# Side-chain changes in a nanobody against a Hamiltosporidium HTH protein

The starting design was a 125-residue nanobody modelled against an HTH cro/C1-type domain-containing protein from Hamiltosporidium. All structures and binding effects here are computed estimates, still awaiting experimental confirmation.

Target sequence: MPSDFDTKKVVLTKKIPSKPKEIKEEGETEKDFVGKEIGRIIAVKREEKKMTQKQLATRISKPSSLVSEWEHGIAVYDDKIADKFEKVLGIKIKRSNNRK

Starting nanobody: QVQLVESGGGSVQAGGSLRLSCAASGTTSSIDTLGWFRQAPGKEREGVAALSTLLDTTYYADSVKGRFTVSLDNAKNTVYLQMNSLKPEDTALYYCAATGYALVDPLAPEDYKYWGQGTQVTVSA

Numbering is sequential along each chain. In CDR2, L54 and L55 lay against a target helix bearing R40, I41, V44 and E48. CDR3 followed the target's G90–I93 loop: A102 and V104 formed backbone hydrogen bonds with target K92, while Y101, L103 and D111 also contacted that lysine. Each mutant was made from, and compared with, the incumbent, the best design so far.

## 1. G100R

G100R left the ranking essentially unchanged and was not kept. The CDR3 glycine had grazed target K45 and G90, and the arginine found no lasting partner.

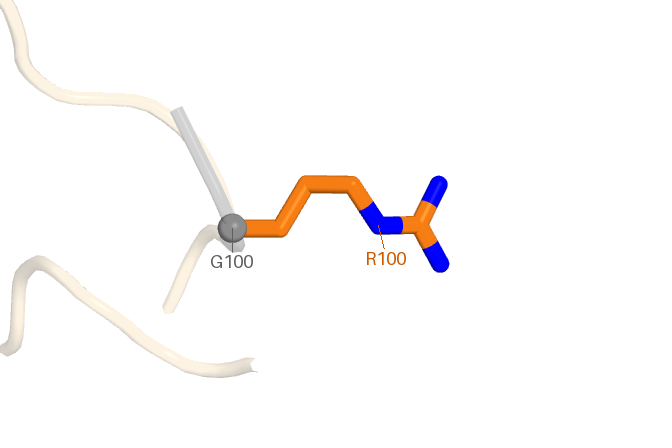
G100R, with no target residue near enough to draw; close-ups show old side chains in gray, new ones in orange and target residues in blue. Here and below, any dashes link polar atoms that lie close in one sampled model; the description keeps to bonds found in a majority of the models.

## 2. L54S/A102G

The L54S/A102G mutant ranked lower and could not be placed reliably on the target. Serine removed the leucine that had covered target V44 and E48, while glycine may have loosened the backbone bonded to target K92. Either could have been responsible.

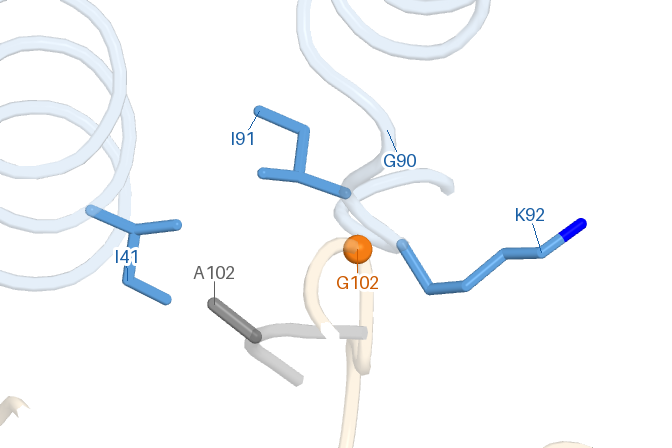
A102G laid onto the earlier pose, near target I41, G90, I91 and K92.

## 3. A102L

A102L was predicted to boost binding greatly and became the incumbent. Alanine had offered only its backbone bond to target K92. Leucine kept this and reached I41 and K45 on the target helix, probably burying nonpolar surface that a methyl group could not cover.

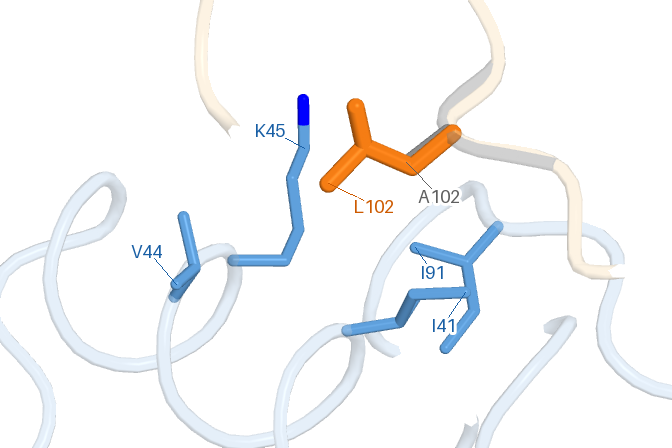
A102L beside target I41, V44, K45 and I91.

## 4. T57D/A108G

Together, T57D/A108G were predicted to impair binding. In CDR2, the aspartate turned a hydrogen bond with target R40 into a salt bridge, while the CDR3 glycine lost a faint contact with target S96. Added loop flexibility may have outweighed the charge pairing, but the changes were not separated.

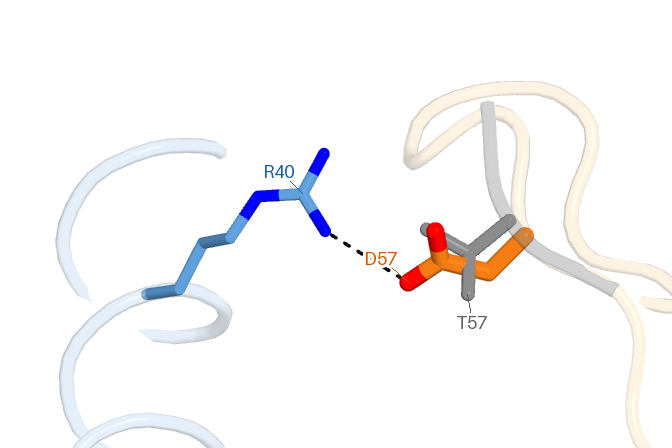
T57D beside target R40.

## 5. T33N/Y101L

T33N/Y101L ranked higher, and both changes were carried forward. CDR1 position 33 made no stable contact before or after. Tyrosine 101 had spanned target G90, I91 and K92, whereas leucine met only G90. However, binder L102 gained a backbone bond to G90, and V104 exchanged target I38 for I41, suggesting that CDR3 had settled more favorably.

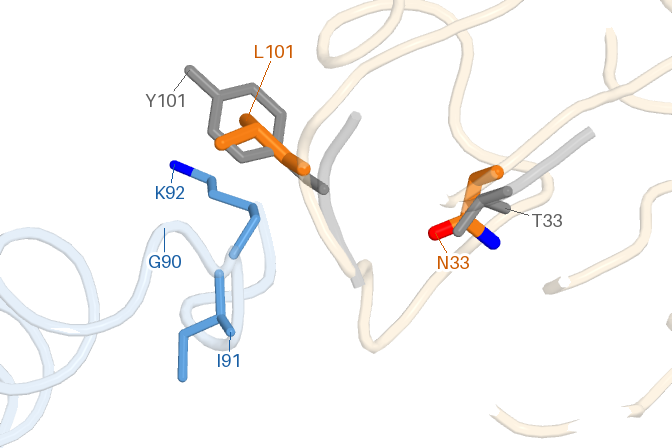
Y101L and T33N, with target G90, I91 and K92.

## 6. T57D/G100K

Binding was predicted to improve with T57D/G100K, which became the incumbent. Threonine 57, by now only brushing target R40, gave way to an aspartate that formed a salt bridge with it. Lysine 100 merely skimmed target K45 and G90. The bridge was the more visible gain, but it had also formed in the lower-ranked mutant 4, so its value may depend on context.

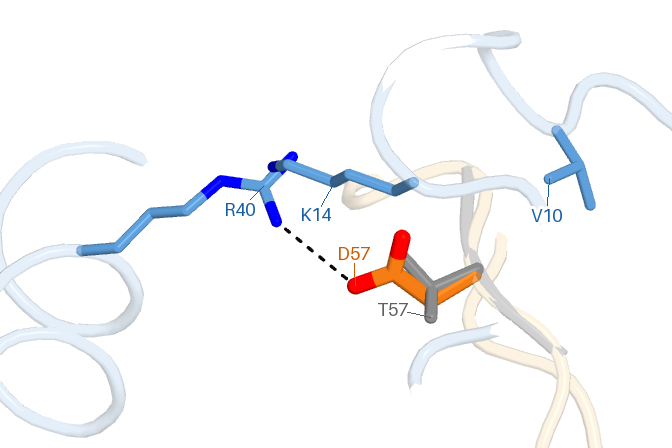
T57D with target V10, K14 and R40, the old binder laid onto the new pose.

## 7. T58I/L101I

T58I/L101I ranked below the incumbent. CDR2 position 58 stayed clear of the target, and isoleucine 101 met target G90 as leucine had, but the pose shifted. The contacts did not explain the decline.

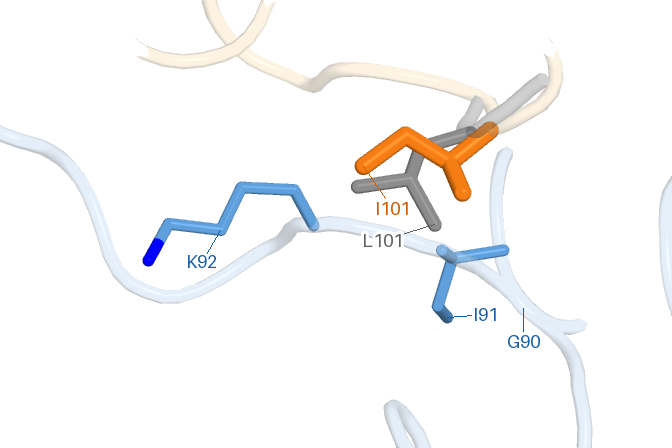
L101I near target G90, I91 and K92.

## 8. V104T

V104T was predicted to diminish binding. Threonine retained valine's contacts with target I41 and I93, lost R95, and added hydrogen bonds to the backbone of target K92 and K94. Binder D105 also gained a salt bridge to K94, and L55 reached target I41. These additions apparently did not repay the cost of placing a hydroxyl among hydrophobic side chains.

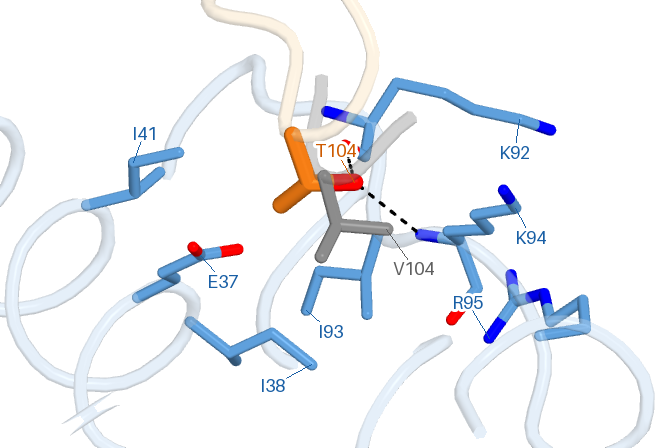
V104T amid target E37, I38, I41 and K92–R95.

## 9. L55Y/L103A

L55Y/L103A ranked far lower, with no dependable pose. L55 had rested against target R40 and V44, and L103 against target K92. The tyrosine may have crowded the helix, or the alanine may have left the lysine's aliphatic stem uncovered.

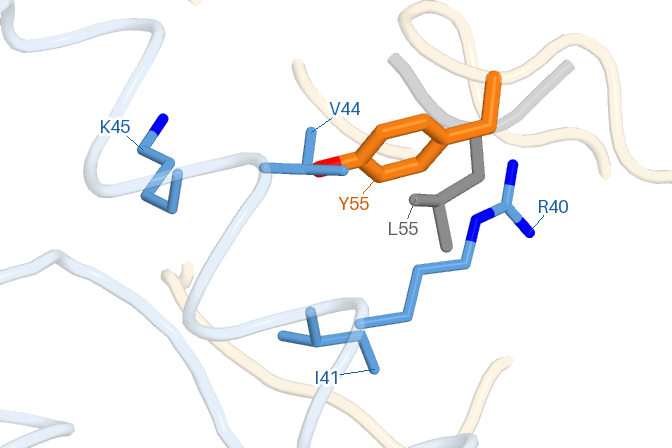
L55Y laid onto the earlier pose, near target R40, I41, V44 and K45.

## 10. L54F/L102F

A large loss of binding was predicted for L54F/L102F, and its placement was uncertain. L54 had covered target V44 and E48, while L102 sat against target I41 and I91. A rigid ring was plausibly too bulky at one or both sites.

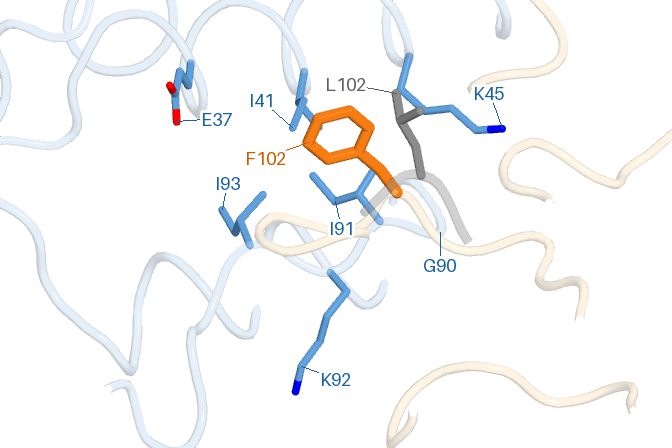
L102F laid onto the earlier pose, among target E37, I41, K45 and G90–I93.

## 11. L101Y

Restoring the original residue with L101Y lowered the rank. Tyrosine again reached target I91 and K92 as well as G90, but the pose moved. Broader contact thus brought no benefit, and this single change supported leucine's part in the gain of mutant 5.

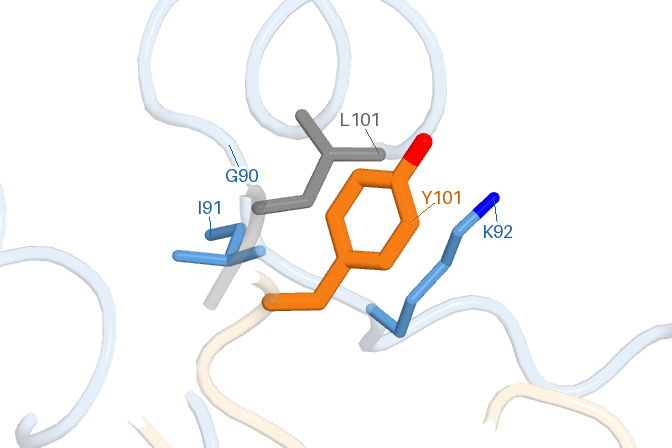
L101Y against target G90, I91 and K92.

## 12. L54Y/D105S

L54Y/D105S was predicted to impair binding severely. Tyrosine still met target V44 and E48, but the pose shifted and binder L55 lost its backbone hydrogen bond to target R40. Position 105 had no stable partner in either form, making the larger ring the likelier, though unproven, cause.

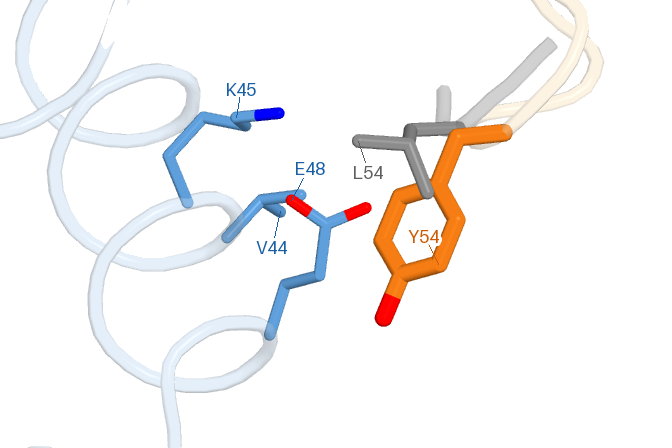
L54Y against target V44, K45 and E48.

## 13. L102I/D111Y

The L102I/D111Y mutant ranked much lower and gave no trustworthy pose. Isoleucine branches closer to the backbone than leucine, which may have disturbed the fit against target I41 and I91 or the bonds to G90 and K92. Tyrosine also removed an acid beside target K92, so the cause remained ambiguous.

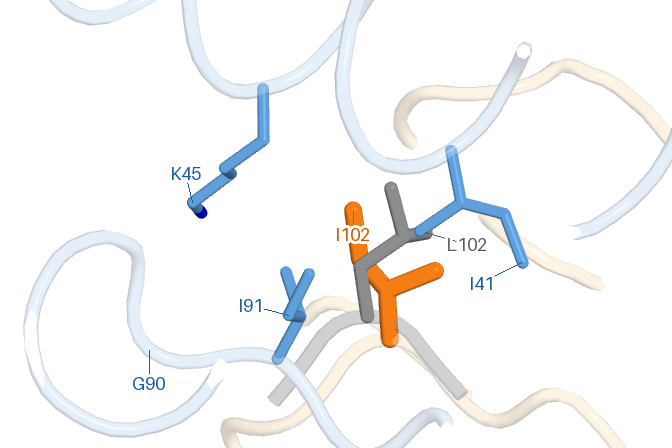
L102I near target I41, K45, G90 and I91.

## 14. L101I/V104D

With L101I/V104D, predicted binding diminished sharply. Isoleucine 101 still touched target G90. Aspartate 104 kept the backbone bond to target K92 and gained one to the K94 backbone, but lost valine's contacts with I41 and R95. A charge probably suited this hydrophobic site poorly, although L101I may have contributed.

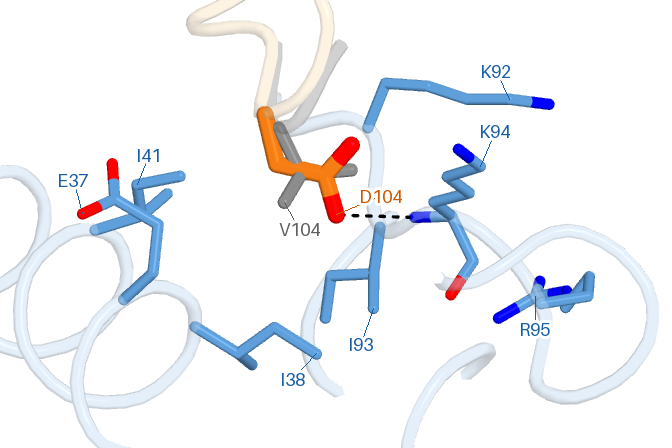
V104D amid target E37, I38, I41 and K92–R95.

## 15. L55W

L55W alone ranked far lower. Tryptophan touched target I41 in addition to R40 and V44, but the pose shifted and leucine's backbone hydrogen bond to R40 was gone. The indole seemed too large to let CDR2 sit as before.

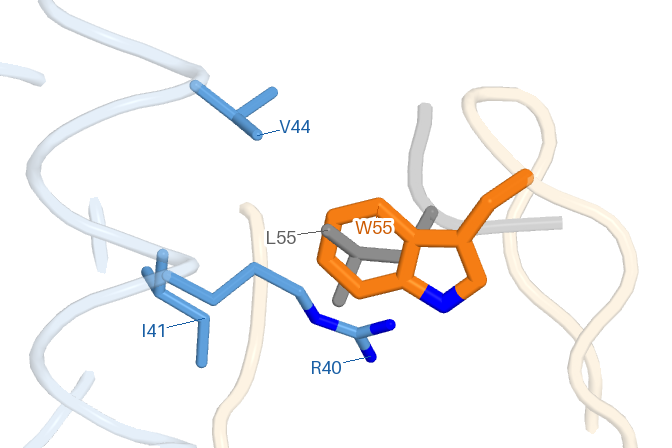
L55W against target R40, I41 and V44.

## 16. T58F

T58F made no appreciable difference to the ranking and was not adopted. Threonine had made no stable contact, and phenylalanine only grazed target S18, outside the main site, in a shifted pose.

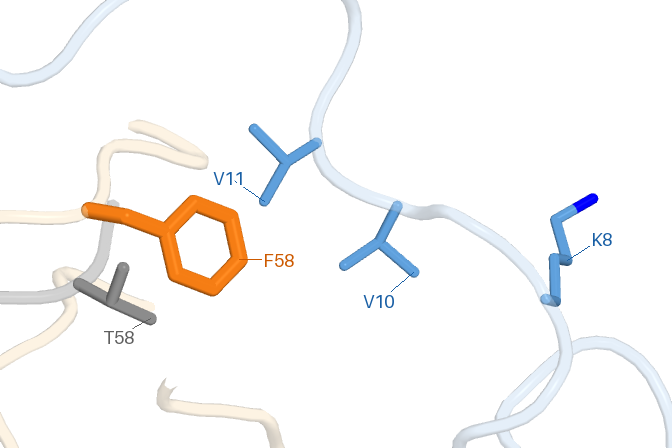
T58F with target K8, V10 and V11.

## 17. D56N/K100R

D56N/K100R ranked level with the incumbent, which stayed. CDR2 position 56 engaged the target in neither form, and arginine 100 skimmed target K45 and G90 just as lysine had. Both positions appeared peripheral.

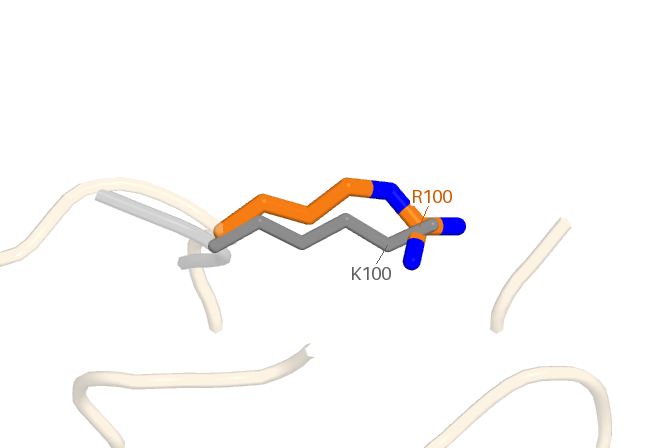
K100R, with no target residue close enough to draw.

## 18. D32L

D32L was predicted to impair binding. The CDR1 aspartate had formed a salt bridge with target K45 while lying near the like-charged E48. Leucine removed that repulsion and still touched K45, but the lost bridge apparently mattered more.

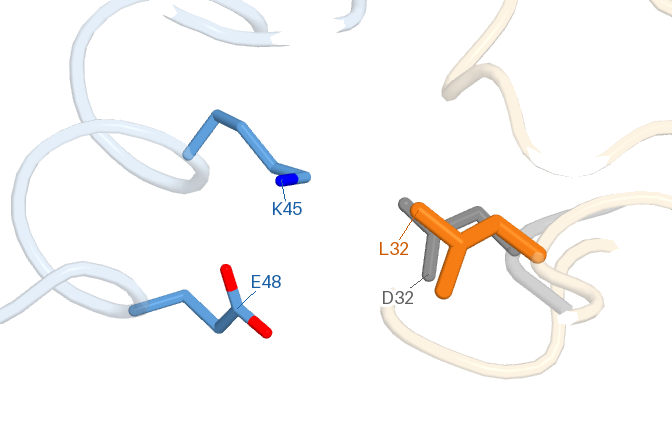
D32L beside target K45 and E48.

## The final design and the target's preferences

The best design was mutant 6, carrying T33N/T57D/G100K/Y101L/A102L. It ranked far higher than the start, with a confidently predicted interface.

Final nanobody: QVQLVESGGGSVQAGGSLRLSCAASGTTSSIDNLGWFRQAPGKEREGVAALSTLLDDTYYADSVKGRFTVSLDNAKNTVYLQMNSLKPEDTALYYCAATKLLLVDPLAPEDYKYWGQGTQVTVSA

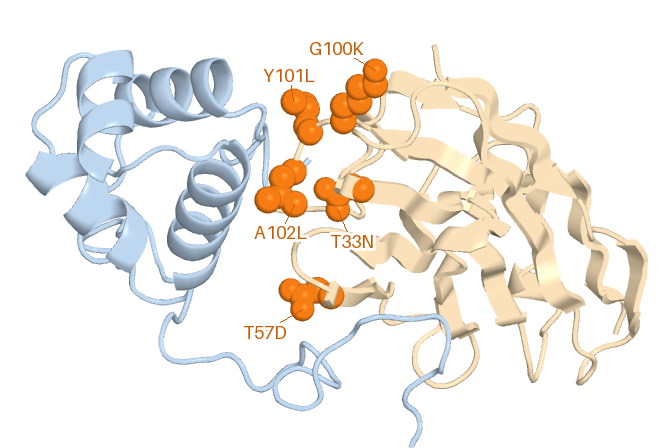
The final complex, with the target pale blue, the binder pale orange and side chains differing from the start as orange spheres.

The predictions favored an aliphatic CDR3 bonded backbone to backbone with target G90 and K92. Leucine at binder position 102, against target I41 and I91, gave the clearest gain. Valine at 104 suited target I41 and I93, and leucine was preferred to tyrosine at 101. Binder L103 and D111 flanked target K92, though neither was changed alone.

Along the target helix, the predictions favored leucines at binder positions 54 and 55 around V44, with the backbone bond from 55 to R40 intact. An aspartate at 32 suited target K45, and, less certainly, one at 57 suited R40. Positions 56, 58 and 100 appeared more tolerant.

The changes to avoid, on these predictions, were polar or charged residues at 104, loss of the acid at 32, and aromatic rings at 55 and 101, and possibly at 54 and 102. Extra contacts did not help when they came with a displaced binder or a polar group in the hydrophobic patch.